Engineer: A tryptophan sits in a loop near the end of this target, beside a mostly helical site. The protein is a DUF2019 domain-containing protein from Rhodopseudomonas, and the binder is a nanobody.

The target sequence is MSGTSNSTMTAGELLDRYIELSIQQGTAIDLSDGSQINRLGSKIFRINDELKSRSGDQRRILFGLLSHQNPYVRYNAATSLIRIFPVEARNVLQTIADSKWYPLAGHAGMYLHMLDTRIVNWPKPGSAD

The starting nanobody is QVQLVESGGGSVQAGGSLRLSCAASGSTSNINAMAWFRQAPGKGREGVAVIGGGTLYADAVKGRFTISQDNAKNTLYLQMNSLKPEDTAMYYCAAADNFNFISQLMRAEFYGYWGQGTQVTVSS

Predicted complex (target, then binder):
């Protein structure tokens, strides 16, 4: 049972799939179904990687999802966009963390904590040669 | 890009201890988590310990292994105490530049940077 490869899907098809998987993952989180959370997470991560690999970094198509009505869609979009729309993505994560709507609020709080904790010193990118 | 080099593996008797080191260098500005994985012959890589704002351990190593780091040296450590023959494996250092949920950090597919590994052998 193999599905359609992400590389053959349009950006719009990937966006729709991303939303569908995020909603399904939210249901898995509500049911404490760890196996499904991880399986769906891997699929969402691969869509993110496909969009990132396309010319111009097509992850930007996820930007509208930062205001989606479903909080799991907003959460996943924020984690996907954190490196290219950092202010907007952090605001979404902070709002979810402050909502006290557990368990997602807890996940958002931990994600922000890990972003703010510099565990390994990293050289700055872009040094000239 | 990111270079990870493990050291500290070796052979010990059951009940013994080892400390693994992983030196990190290169273009690391977006790395948010680091981890140790292990792979026994004929098996897949399994997560052992993760550090990234907090720590996470596989059930099989809780209470025996401790992950830590020294930011001044860009070095990750795994202290392995009370070693058992089933801990025998190639141990790998890994780094991730993103994730959605902390539980994903125990799964190898979410790590983009890997060292070559260091062998740990625990004899009865």
């Amino acid at each position: 049972m193999s599905g359609t490869s992400n590389s053959t899907m349009t950006a719009g098809e990937l966006l729709d799939r991303y939303i569908e998987l995020s909603i399904q993952q939210g249901t898995a989180i509500d049911l404490s179904d760890g196996s499904q959370i991880n399986r769906l997470g891997s699929k969402i991560f691969r869509i993110n990687d496909e969009l990132k690999s396309r010319s111009g970094d097509q992850r930007r198509i996820l930007f509208g999802l930062l205001s989606h009505q479903n909080p799991y869609v907003r959460y996943n979009a924020a984690t996907s966009l954190i490196r290219i729309f950092p202010v907007e993505a952090r605001n979404v994560l902070q709002t979810i963390a402050d909502s006290k709507w557990y368990p997602l609020a807890g996940h958002a709080g931990m994600y922000l904590h890990m972003l703010d904790t510099r565990i390994v010193n990293w050289p700055k990118p872009g040094s000239a040669d | 890009q990111v270079q990870l080099v493990e050291s500290g593996g070796g052979s010990v008797q059951a009940g013994g201890s080892l400390r693994l080191s992983c030196a990190a260098s290169g273009s690391t500005s977006n790395i948010n988590a680091m981890a140790w994985f292990r792979q026994a012959p004929g098996k897949g890589r399994e997560g052992v310990a993760v550090i990234g704002g907090g720590t996470l351990y596989a059930d099989a190593v809780k209470g025996r292994f401790t992950i830590s780091q020294d930011n001044a040296k860009n070095t990750l450590y795994l202290q392995m105490n009370s070693l058992k023959p089933e801990d025998t494996a190639m141990y790998y250092c890994a780094a991730a530049d993103n994730f959605n949920f902390i539980s994903q950090l125990m799964r190898a597919e979410f790590y983009g940077y890997w060292g070559q590994g260091t062998q740990v052998t625990v004899s009865s």

How do they meet?

Analyst: Every structure and binding outcome here is a computed prediction, not a measurement. Residues are numbered sequentially along each chain, without an antibody scheme. The binder's CDR1 lies against that tryptophan, Trp122, and hydrogen-bonds to target Arg83. CDR2 meets target His113 and Ile119, while CDR3 spreads across the helices.

Engineer: Take I102P, in CDR3. The binder's Ile102 rests on target Met110 and Met114. What does proline do there?

Analyst: It gives a poorer predicted binder, with no reliable pose from which to read contacts. Proline restricts the backbone and removes its amide hydrogen, which this version of the loop may accommodate badly.

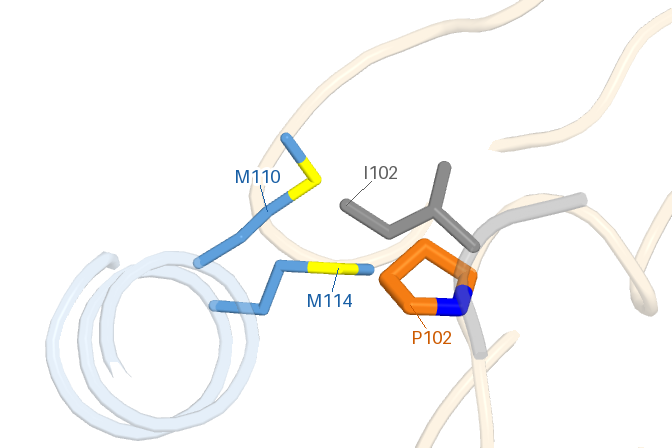
I102P is shown beside target Met110 and Met114, with the old side chain gray, the new one orange and target residues blue. Dashes in these pictures mark polar contacts in a single prediction; the description keeps to bonds found in a majority of the models.

Engineer: What about F101W? Phe101, also in CDR3, nestles among target Gln25, Ile29, Tyr75 and His107.

Analyst: This mutant is a poorer predicted binder than the start, and its placement is uncertain. Tryptophan keeps the aromatic character, but its larger ring system may not fit between those side chains.

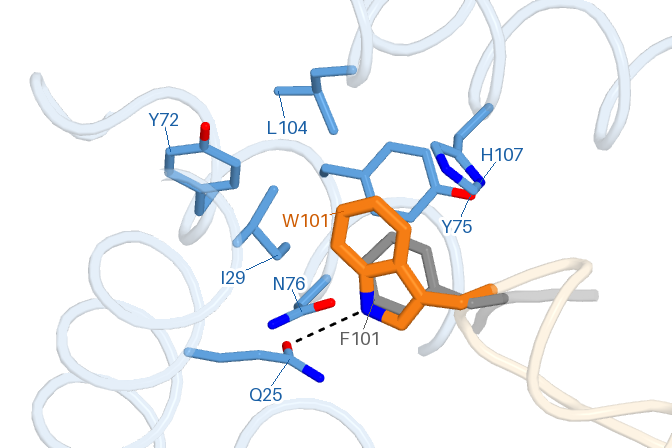
F101W is shown with target residues including Gln25, Ile29, Tyr75 and His107.

Engineer: Further along CDR3, Phe110 covers target Gly41, Ser42 and Phe45. How does F110L fare?

Analyst: The result is a poorer predicted binder, with no dependable model of the complex. A glycine leaves a flat patch on a helix, and a ring probably covers that patch and the neighbouring Phe45 better than branched leucine can.

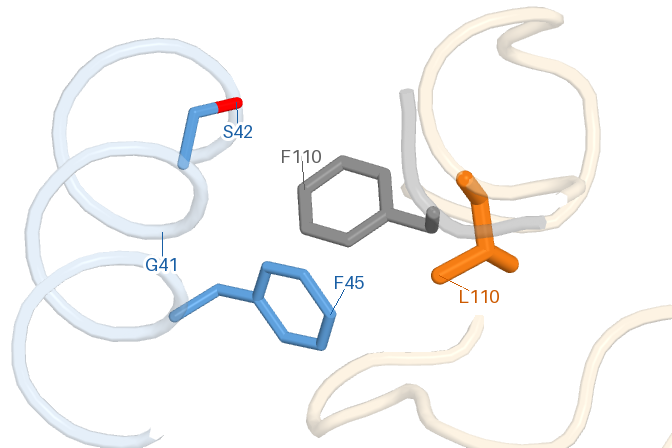
F110L is shown against target Gly41, Ser42 and Phe45.

Engineer: Suppose F101S puts serine where the ring meets target Gln25, Ile29, Tyr75 and His107.

Analyst: That makes a far poorer predicted binder, without a trustworthy pose. Serine would leave most of the ring's space empty. Taken with the tryptophan result, this suggests a hydrophobic side chain of about phenylalanine's size suits the spot.

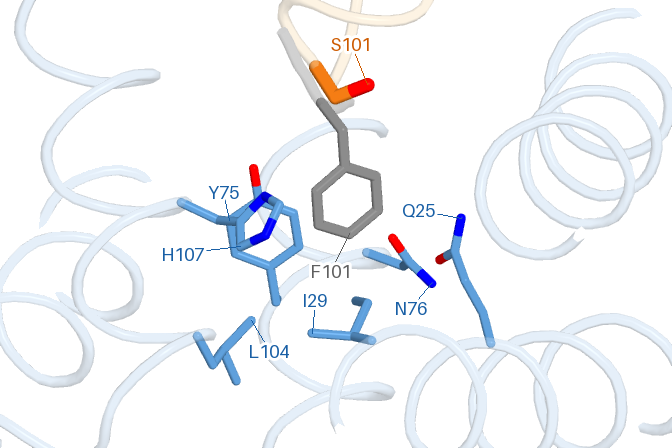
F101S is shown with target residues including Gln25, Ile29, Tyr75 and His107.

Engineer: In CDR1, Ser29 only grazes target Trp122 and Pro123. What happens with S29L?

Analyst: It is a poorer predicted binder, and no clear binding arrangement emerges. Such light contact does not explain the loss, though leucine could crowd the target's loop or disturb CDR1.

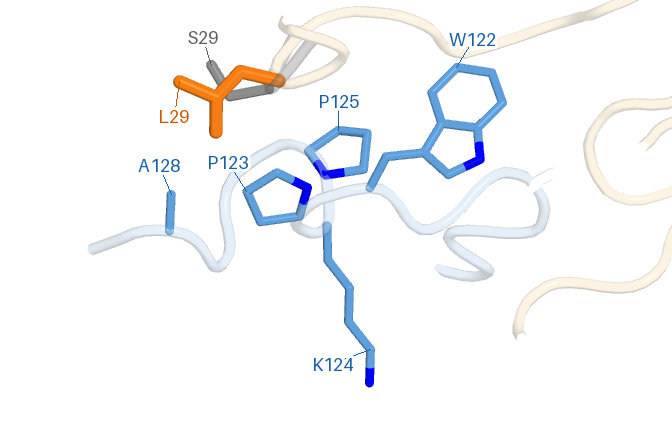
S29L is shown near target Trp122, Pro123, Lys124 and Pro125.

Engineer: Asn100 in CDR3 hydrogen-bonds to target Thr79 and, through its own backbone, to Tyr75. And N100L?

Analyst: Here we get a far poorer predicted binder whose position on the target is unresolved. Leucine is close to asparagine in size but cannot hydrogen-bond through its side chain, so it may leave polar target groups without a partner.

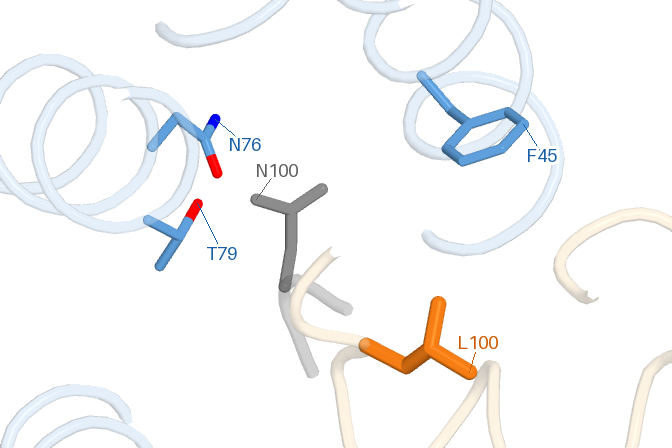
N100L is shown among target Phe45, Asn76 and Thr79.

Engineer: G53D is in CDR2, where the backbone of Gly53 hydrogen-bonds to target His113. What follows from that edit?

Analyst: A far poorer predicted binder, lacking a convincing pose. Glycine probably lets the backbone approach closely, whereas aspartate adds bulk and charge near the target's hydrophobic Met114 and Ile119.

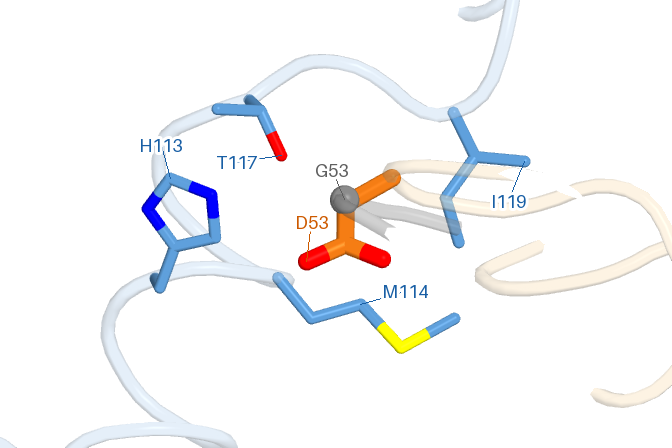
G53D is shown near target His113, Met114, Thr117 and Ile119.

Engineer: Ser103 in CDR3 just brushes target Asn38. How does S103F compare?

Analyst: It is about as good a predicted binder as the start, which remains the best design so far. The new ring contacts target Ile37 and His107, and the binder's Asn71 meets target Asn121, but Phe101 loses touch with target Gln25. Those gains and losses may cancel.

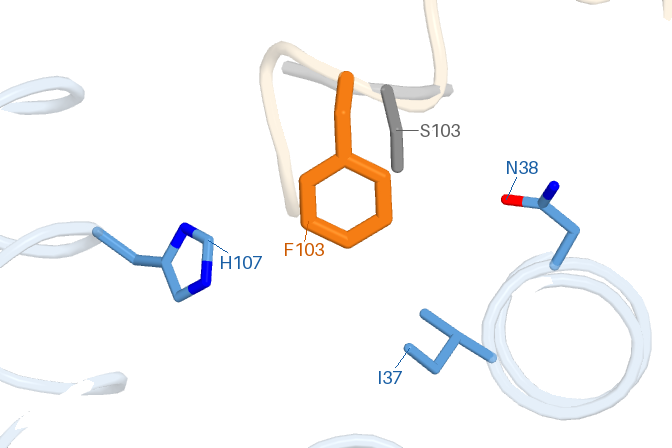
S103F is shown beside target Ile37, Asn38 and His107.

Engineer: Consider N100Q, which lengthens the residue that hydrogen-bonds to target Thr79 and Tyr75.

Analyst: This is a better predicted binder and becomes the best design so far. Gln100 keeps the backbone bond to Tyr75, and its amide trades Thr79 for target Gln25 and Asn76. The extra methylene plausibly brings those partners within reach.

Elsewhere, the binder's Ala24 settles against target Trp122, its Asn71 hydrogen-bonds to that tryptophan, and its Ile31 meets target Val120. Gly53 loses its bond to His113 and Phe101 its contact with Gln25, so the benefit may reflect a wider adjustment too.

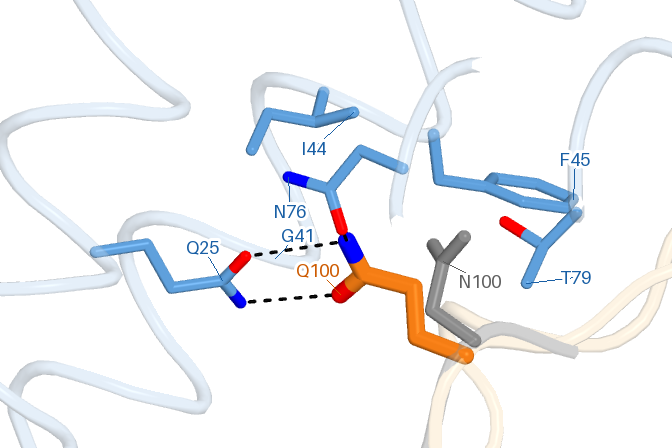
N100Q is shown with target residues including Gln25, Phe45, Asn76 and Thr79.

Engineer: With Gln100 carried forward, what does F99M do? Phe99 in CDR3 leans on target Tyr111 and Met114.

Analyst: Against the best design so far, it is a poorer predicted binder. Methionine retains Met114 but loses Tyr111, suggesting that the contact between aromatic rings matters. The binder also gives up hydrogen bonds from Asn32 to Arg83 and from Asn71 to Trp122, along with Ile31's contact with Val120. A new bond from its Thr28 to Trp122 and packing of Asn71 on Val120 apparently do not compensate.

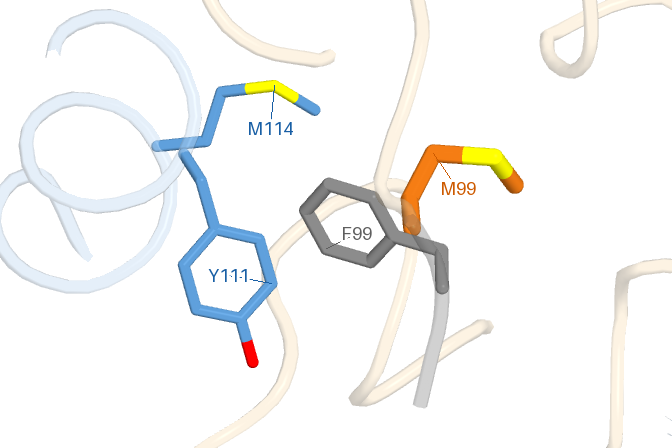
F99M is shown beside target Tyr111 and Met114.

Engineer: And I102P on the Gln100 design, where Ile102 still sits on target Met110 and Met114?

Analyst: This time it is an equally good predicted binder, more or less, and the edit is not kept. Proline's ring touches both methionines, although the binder's Ile31 slips off target Val120. The same edit was costly with Asn100, so its effect seems to depend on how the rest of the loop is anchored.

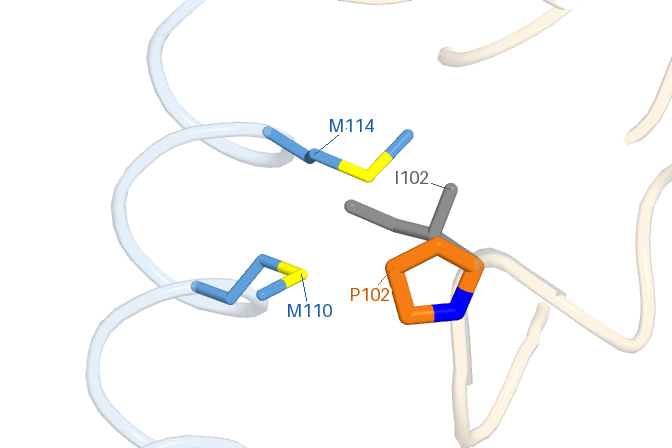
I102P is shown against target Met110 and Met114.

Engineer: Asp97 in CDR3 forms a salt bridge with target Lys52. Does D97E change anything?

Analyst: The mutant is neither a clearly better nor a clearly poorer predicted binder, so Asp97 stays. Glutamate preserves the salt bridge, probably because the flexible lysine accommodates either length. The bond from the binder's Asn71 to target Trp122 disappears at little apparent cost.

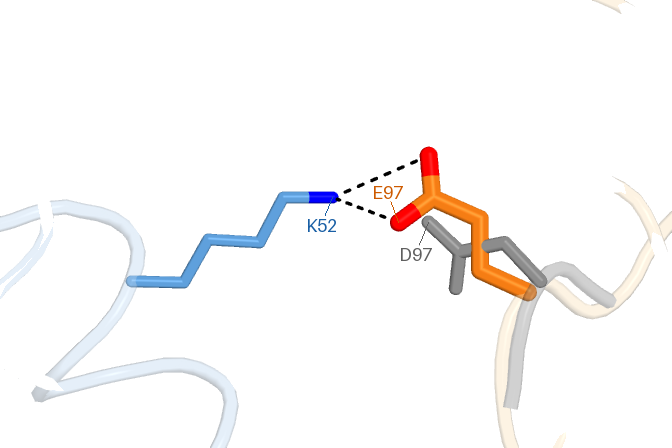
D97E is shown with target Lys52.

Engineer: The binder has its own Tyr111, in CDR3, with no consistent target contact. What about Y111N?

Analyst: It is a comparable predicted binder and is not carried forward. Asparagine makes no lasting contact either, which likely explains the indifference. Elsewhere the binder's Asn32 meets target Met114 and Gly53 regains its bond to His113, while Ile31 and Met34 leave target Val120 and Asn71 loses its bond to Trp122.

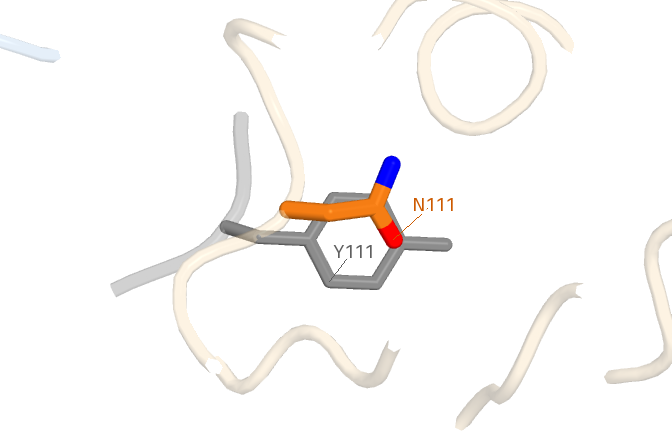
Y111N is shown on the binder, with no target residue close enough to draw.

Engineer: Q100F replaces the residue that hydrogen-bonds to target Gln25, Asn76 and Tyr75. How does an aromatic ring do?

Analyst: It produces a far poorer predicted binder, with no settled pose. Target Ile44 and Phe45 are nearby, yet both hydrophobic replacements at this position fare badly and both amides do much better. The likely requirement is side-chain hydrogen bonding.

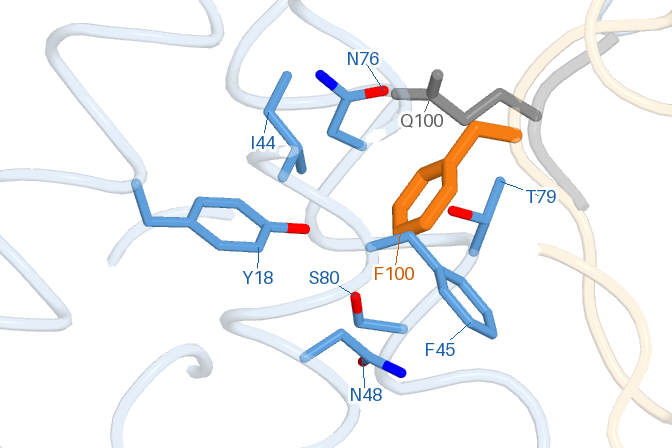
Q100F is shown with target residues including Ile44, Phe45, Asn76 and Thr79.

Engineer: In CDR1, Asn32 hydrogen-bonds to target Arg83. What comes of N32I?

Analyst: A far better predicted binder, which takes over as the best design so far. Ile32 gives up that bond and lies against target Met114 and Leu115. Covering this hydrophobic patch is probably worth more than the polar contact, especially as Arg83 gains a bond to the backbone of the binder's Asp97. The binder's Ile51 also picks up target Ile119 and Gln100 picks up Phe45, while Met34 leaves Val120.

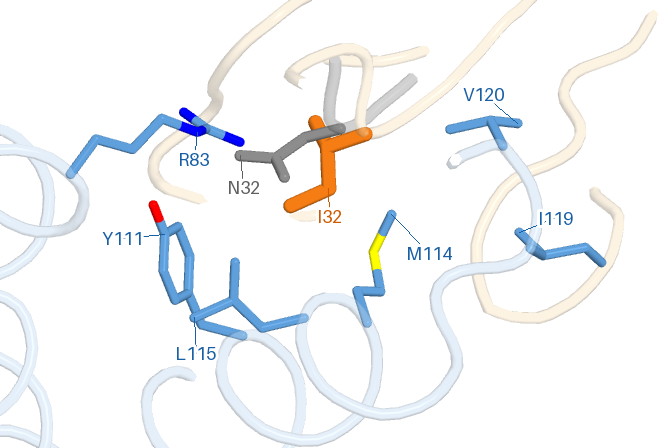
N32I is shown with target residues including Arg83, Met114 and Leu115.

Engineer: With Gln100 and Ile32 both in place, take G52A. Gly52 in CDR2 makes only glancing contact with target Met114 and Ile119.

Analyst: It is a far poorer predicted binder. The new methyl group touches Met114, so the contacts alone do not account for the drop. Glycine may allow a backbone shape or a close approach that alanine hinders.

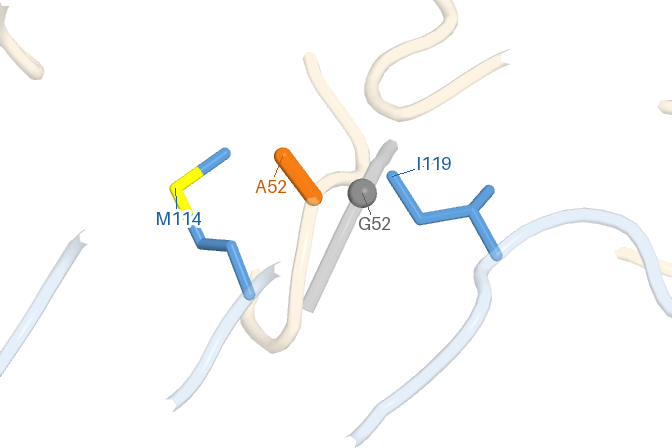
G52A is shown beside target Met114 and Ile119.

Engineer: Which design is best overall?

Analyst: The one carrying N100Q and N32I. It is a far better predicted binder than the start, and its interface is modelled with confidence.

Its sequence is QVQLVESGGGSVQAGGSLRLSCAASGSTSNIIAMAWFRQAPGKGREGVAVIGGGTLYADAVKGRFTISQDNAKNTLYLQMNSLKPEDTAMYYCAAADNFQFISQLMRAEFYGYWGQGTQVTVSS

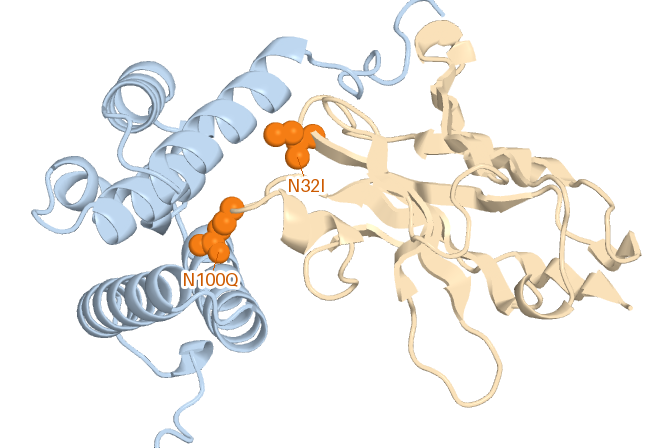
The whole final complex is shown with the target pale blue, the binder pale orange and the side chains that differ from the start as orange spheres.

Engineer: So what does this target want from a binder?

Analyst: The predictions favor hydrophobic packing around a well-placed polar anchor. That anchor is binder position 100, where glutamine reaches target Gln25 and Asn76. At position 32 they favor isoleucine against target Met114 and Leu115. Phenylalanine is preferred to the alternatives tried at 99, facing target Tyr111 and Met114; at 101, among Gln25, Ile29, Tyr75 and His107; and at 110, over Gly41, Ser42 and Phe45. The final model also has the binder's Asn30 bonding to target Arg83, with CDR1 and framework residues surrounding Trp122.

Binder positions 97, 103 and 111 tolerate the edits tried, while proline at 102 is tolerated only in the Gln100 design. The predictions argue against hydrophobic side chains at 100, a much smaller or larger residue at 101, leucine at 29, and replacing the glycines at 52 and 53.